User: The target is a host attachment protein from Ferrimonas, possibly just one domain of it, and the binder is a nanobody.

Target sequence: MPDTWVLVADSCHARFFTNEQASGPIVEQYALTNPSGRLHRGDIVSDRQGHNRKGDMGHEAKAQQEGISRFASSVCETLEQARNEGELGKLYVVAPPQFLGELRKHQSTPLQKHVAQELGKNLATSDVDTIRDALPNRL

Starting nanobody: QVQLVESGGGLVQAGGSLRLSCAASGSGNTIYRMGWYRQAPGKQRELVAAIRISGKIDYADSVKGRFTLSRDNAKNTVYLQMNSLKPEDTAVYYCNVNIREDYWGQGTQVTVSS

Predicted starting complex, target first:
Amino acid sequence: MPDTWVLVADSCHARFFTNEQASGPIVEQYALTNPSGRLHRGDIVSDRQGHNRKGDMGHEAKAQQEGISRFASSVCETLEQARNEGELGKLYVVAPPQFLGELRKHQSTPLQKHVAQELGKNLATSDVDTIRDALPNRL
Amino acid sequence: QVQLVESGGGLVQAGGSLRLSCAASGSGNTIYRMGWYRQAPGKQRELVAAIRISGKIDYADSVKGRFTLSRDNAKNTVYLQMNSLKPEDTAVYYCNVNIREDYWGQGTQVTVSS
């Protein structure tokens, strides 16, 4: 019987946990990072005075978004491989709402059927006890 | 351009221990499986131990209880702790890493003398 998985992610980090016993602990098994997942130092509209700089900042924001989309694709490919090998049971996804949307764009229909619940929270840098407490008592 | 750096082989007396390590670098892609295979003279290459993304480890029956595979994800490194070594364990040990396809190390000789 394949284990339950918990994905805890944001645009910069993806942490993959497994759970053998439904009321038991989760164990972190693998992680991915995306160095280009951050907007460094605020938003584009906060530059000194909105002259024609938006073209350059728009180019960087578009590149960052493409990096985030590729990261979401890689995360979903990792889950697809687990599914193809018969290792994926139920899947819980914990991520901020914007990144949940990115993940859904890259989930195949069969992968989507494994998703038991999504939580719209950013716990990607949280300790395992905090993550476990945010999940149902029985997974 | 995946690069594999293997270390830890050598000559050891029966009953002894060795620890192999293999560090993978040069790919930002998911590593789906990491582990070790071995090949003795006149024999086919065989799985020794491999760890999947799920954390589940497949061991060859002949090494269960004596060998322990572990993974350090931060370093993309696997370690094979080989205890209670037997002359039958003598082989070239190859690191194997799967990133959409298989990559192989150059191999490290392990020789167990009686």

Where is the site?

Advisor: It spans the target's helical residues from G67 to E85, strand residues W5 and Q29 to L32, and loop residues N34, S36 and E87. Nanobody positions are numbered sequentially, not by an antibody scheme. All structures and binding effects here are computed, and none is measured.

User: What does the nanobody change I31L do, in CDR1?

Advisor: It is predicted to impair binding. I31 makes a backbone hydrogen bond to target Y30. Leucine packs against target Y30 and T78, but that bond goes, as does packing by nanobody T30 and Y32. The loop seems to shift unfavorably, so the start remains the working design.

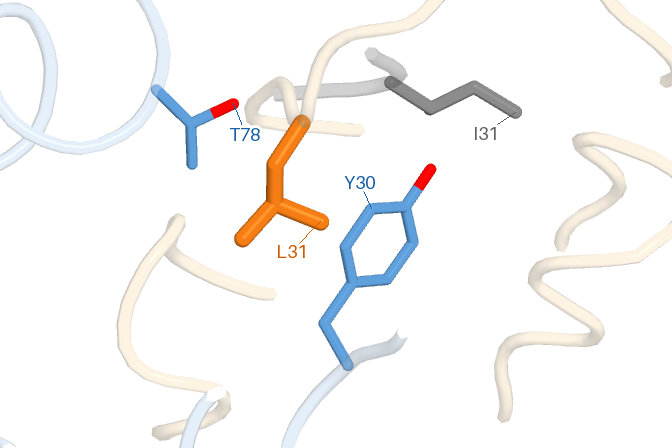
I31L beside target Y30 and T78, with the old side chain gray, the new one orange and target residues blue. Each close-up shows one of several predicted models, with close polar atoms joined by dashes; only those that persist from model to model count as bonds in the text.

User: What about I53V with S54Y, in CDR2?

Advisor: This mutant scores far below the working design and has no reliable pose. I53 normally rests on target Y30 and T78, while S54 touches target W5 and hydrogen-bonds to Q29 and E87. Valine may fill too little space, or tyrosine too much.

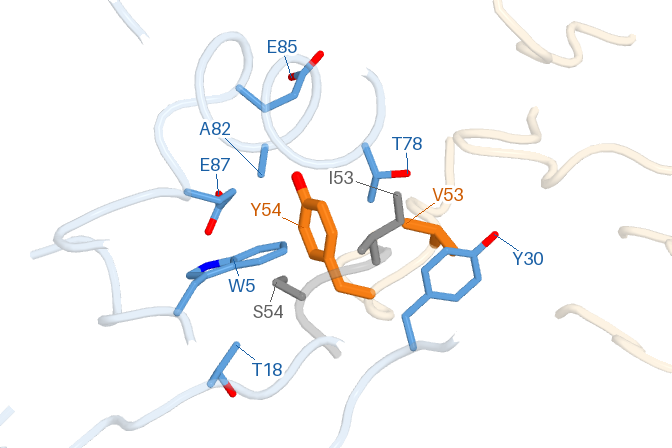
I53V and S54Y among target residues including W5, Y30, T78 and E87.

User: And G28F in CDR1 with I99T in CDR3?

Advisor: The pair is predicted to improve binding, and both changes enter the working design. Neither position holds a steady target contact before or after, so contacts don't explain the gain, and neither change can be credited alone.

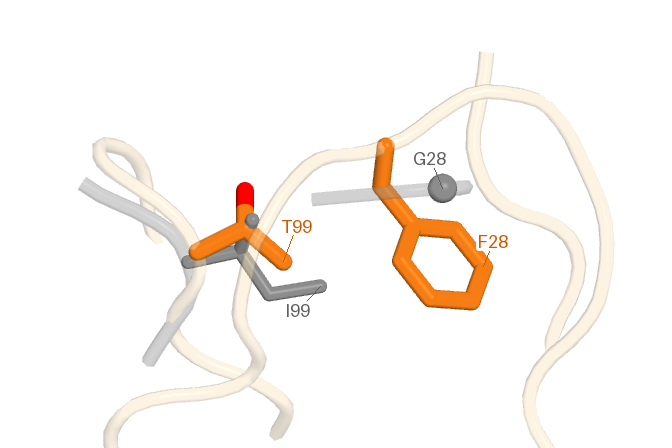
G28F and I99T, with no target residue near enough to be drawn.

User: How does N29I fare, in CDR1?

Advisor: It is expected to be a weaker binder and is dropped. The asparagine grazes target S74 and E77, whereas isoleucine grazes target Y30 and L32. Nanobody T30 also stops packing on target Y30, perhaps with too little gained in return.

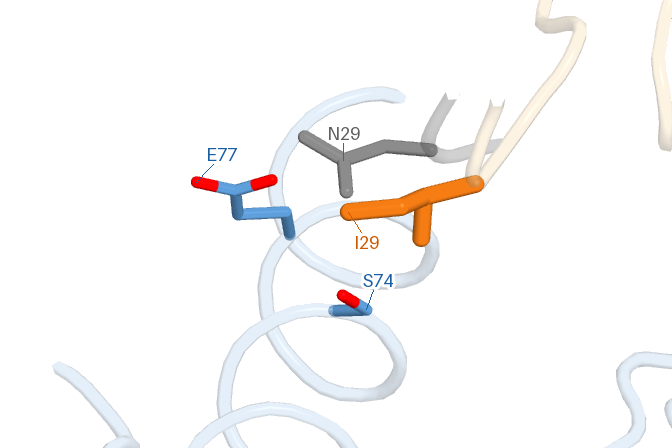
N29I near target S74 and E77.

User: What happens with G55Q, in CDR2?

Advisor: It scores far below the working design, despite new contacts. Glycine only brushes target Q29; glutamine packs on it and hydrogen-bonds to its backbone, while nanobody K56 gains a salt bridge to target D3. However, nanobody T30 and I31 lose their hydrogen bonds to target T78 and Y30, and nanobody I53 leaves target W5. The side chain may pull the nanobody out of register.

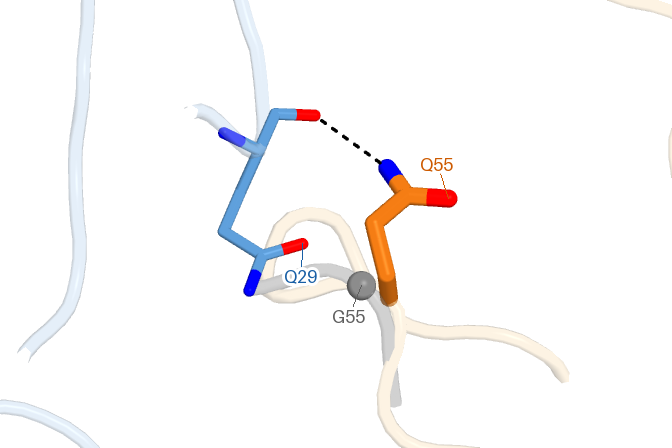
G55Q next to target Q29.

User: And S54A together with G55A?

Advisor: These are predicted to impair binding greatly. A54 still touches target W5 but lacks the hydroxyl that bonds to target E87, and A55 only skims target Q29. A salt bridge from nanobody R33 to target E85 also disappears. The missing hydroxyl could matter, as could glycine's backbone freedom.

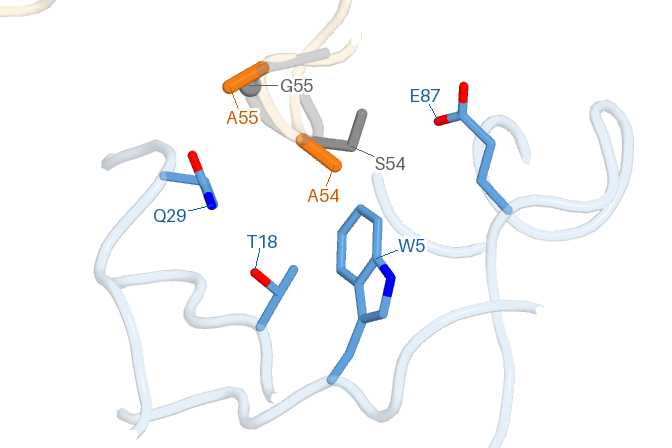
S54A and G55A with target W5, T18, Q29 and E87.

User: What about T30L in CDR1 with K56Y in CDR2?

Advisor: The mutant is expected to be a much weaker binder, and its placement is uncertain. In the working design, T30 packs on target Y30 and T78 and hydrogen-bonds to the latter, while K56 lies at the fringe of target E87. Either replacement could be too bulky.

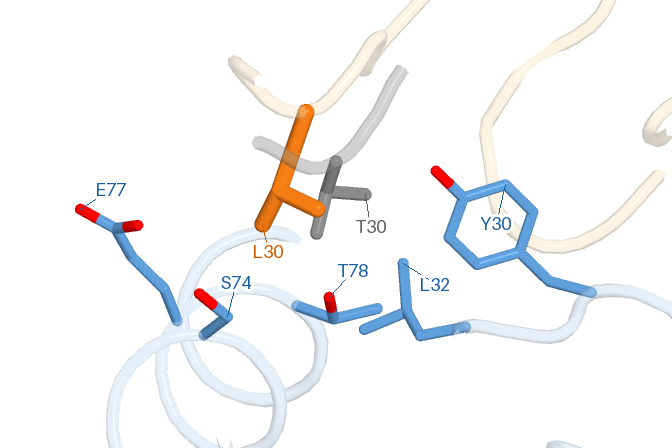
T30L amid target Y30, L32, S74, E77 and T78.

User: How about R52D with S54G, both in CDR2?

Advisor: It scores far below the working design, with no dependable pose. R52 forms a salt bridge with target E87, and S54 hydrogen-bonds to the same glutamate. The changes remove both partners and introduce a negative charge that probably repels it.

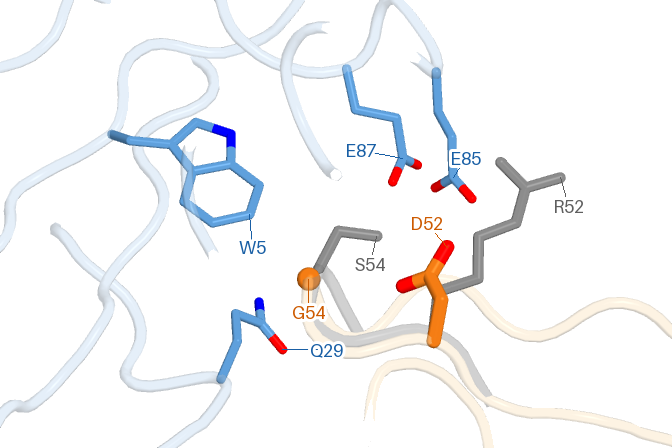
R52D and S54G, laid onto the earlier design's pose, with target W5, Q29, E85 and E87.

User: What does T30V do?

Advisor: It is predicted to improve binding and joins the working design. Valine is shaped like threonine, with a methyl replacing the hydroxyl. It gives up the hydrogen bond to target T78 but packs against target Y30, S74, E77 and T78. Nanobody Y32 now packs on and hydrogen-bonds to target E77, and nanobody I53 reaches target Q81. A compact nonpolar group apparently seats the loops better.

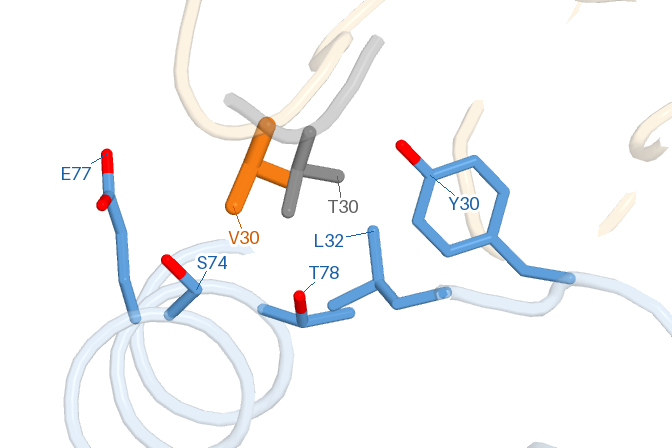
T30V surrounded by target Y30, L32, S74, E77 and T78.

User: And Y32G, in CDR1?

Advisor: A much weaker binder is expected. Tyrosine lies across target E77 and Q81 and hydrogen-bonds to E77, while glycine scarcely reaches Q81. Nanobody V30 also loses target Y30, and nanobody I53 loses target Q81, suggesting that the ring supports neighboring contacts as well.

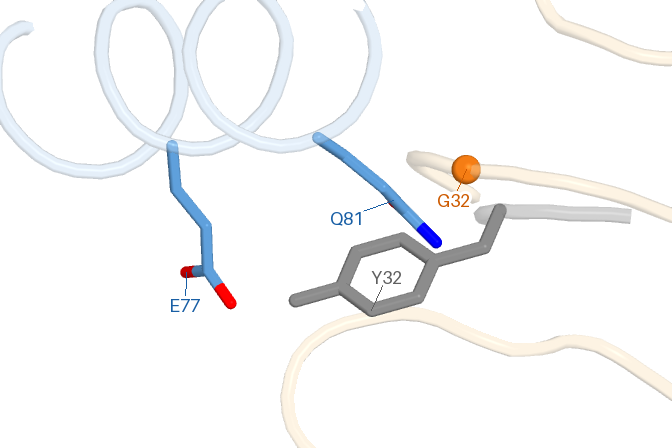
Y32G beside target E77 and Q81.

User: What about N29I combined with N98D, in CDR3?

Advisor: This mutant scores above the working design and replaces it. I29 only grazes target Y30 and L32, and position 98 has no steady contact as either residue. Nanobody F28, however, now packs against target G67, R70 and F71, plausibly outweighing nanobody V30's lost contact with target Y30. N29I alone scores lower in the earlier T30 background, so the difference could come from N98D, from V30 or from the combination.

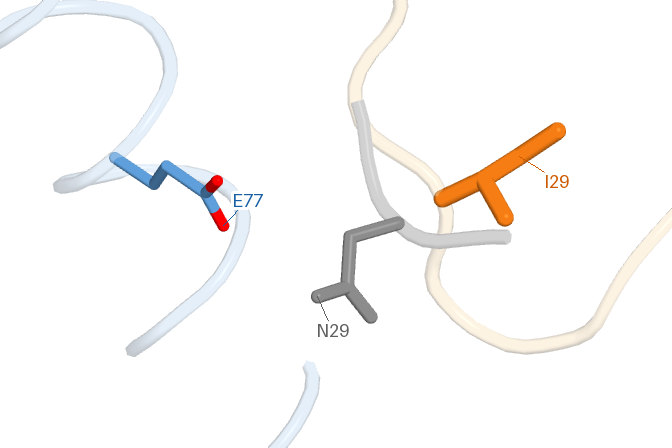
N29I near target E77.

User: How does R52H fare?

Advisor: It is predicted to impair binding. Arginine's salt bridge to target E87 gives way to a glancing histidine contact with target E85. Nanobody S54 and K56 pack against target E87, but S54 loses its hydrogen bond there. Histidine is probably too short and too weakly charged to substitute.

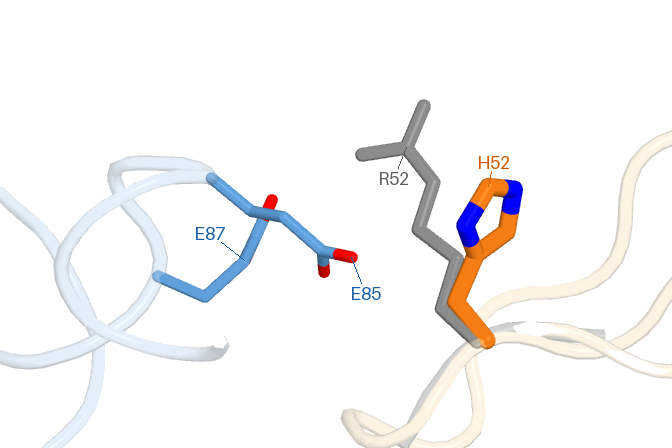
R52H with target E85 and E87.

User: And Y32Q with I53Y?

Advisor: The pair scores far below the working design and yields no trustworthy pose. It removes the ring lying on target E77 and Q81, and puts a large one where isoleucine fits among target W5, Y30, T78 and Q81. Lost packing, crowding or both could be responsible.

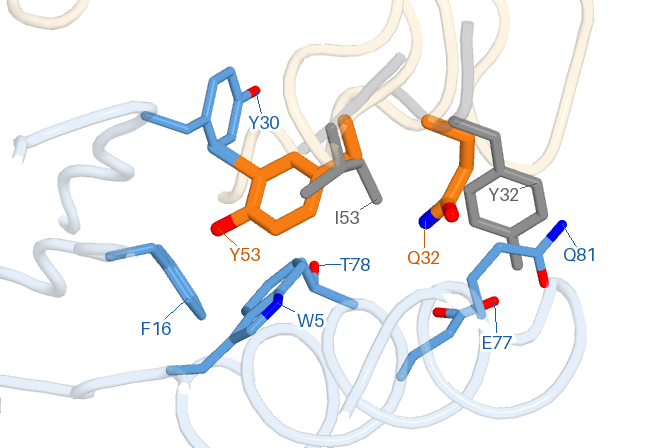
Y32Q and I53Y with target W5, F16, Y30, E77, T78 and Q81.

User: What about S27T in CDR1 with R52D?

Advisor: This is expected to be a far weaker binder, with no convincing placement. S27 only brushes target R70, whereas R52 supplies the salt bridge to target E87. Since both mutants containing R52D lose their pose, charge reversal is the likelier cause, though it is never tested alone.

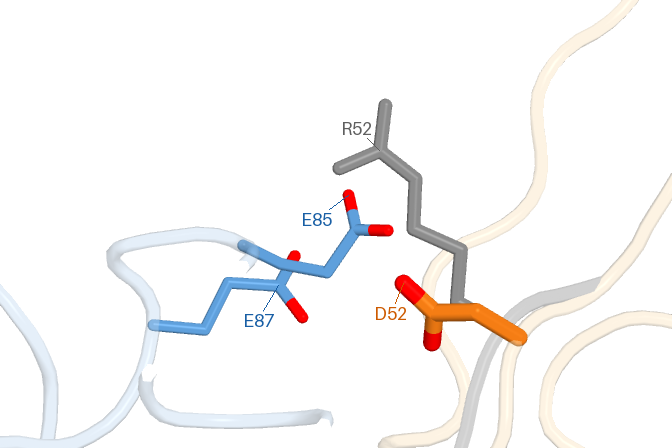
R52D, laid onto the earlier design's pose, near target E85 and E87.

User: And F28Y with V30T?

Advisor: Together they are predicted to impair binding sharply. F28 packs on target G67, R70 and F71 and makes a backbone hydrogen bond to S74; tyrosine instead hydrogen-bonds to target S36. Threonine makes only light contacts where valine packs on target S74, E77 and T78. Nanobody Y32 loses target E77, and nanobody I53 loses target Q81. Either added hydroxyl may draw CDR1 off the helical surface.

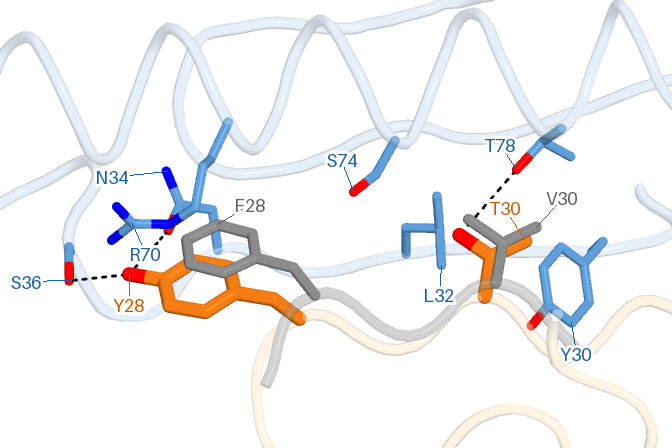
F28Y and V30T with target residues including Y30, S36, R70, S74 and T78.

User: Which design is best overall?

Advisor: The one carrying G28F, N29I, T30V, N98D and I99T. It scores far above the start, and its interface is predicted with confidence.

Final nanobody: QVQLVESGGGLVQAGGSLRLSCAASGSFIVIYRMGWYRQAPGKQRELVAAIRISGKIDYADSVKGRFTLSRDNAKNTVYLQMNSLKPEDTAVYYCNVDTREDYWGQGTQVTVSS

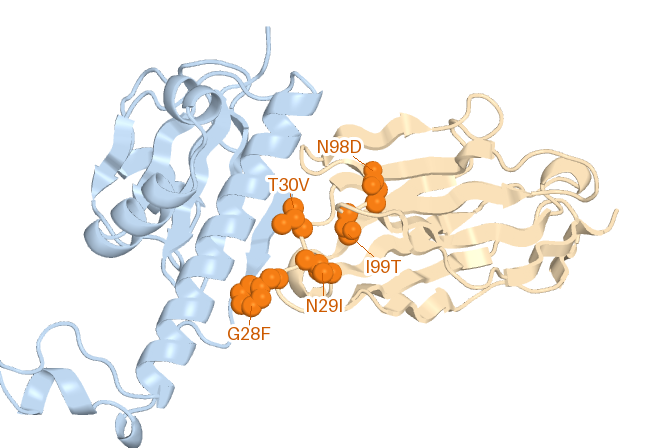
The final complex, with the target pale blue, the nanobody pale orange and side chains that differ from the start as orange spheres.

User: What does this target want from a binder?

Advisor: In CDR1, the predictions favor phenylalanine at 28 against target G67, R70 and F71, a compact nonpolar valine at 30 against target S74, E77 and T78, and tyrosine at 32 across target E77 and Q81. Isoleucine at 31 keeps the backbone bond to target Y30.

In CDR2, they favor a long, positive arginine at 52 and a small hydrogen-bonding serine at 54, both engaging target E87. Between them, isoleucine at 53 fits against target W5, Y30, T78 and Q81, and glycine is preferred at 55. Nanobody framework residues R71 and N73 bond to the backbone of target Q29, and nanobody R100 pairs with target E77, though no mutant tests these.

The predictions argue against losing the positive charge at 52, removing the ring at 32 or adding a side chain at 55. On the less certain evidence of paired changes, they also disfavor extra bulk at 30, 53 or 54 and a hydroxyl on the ring at 28.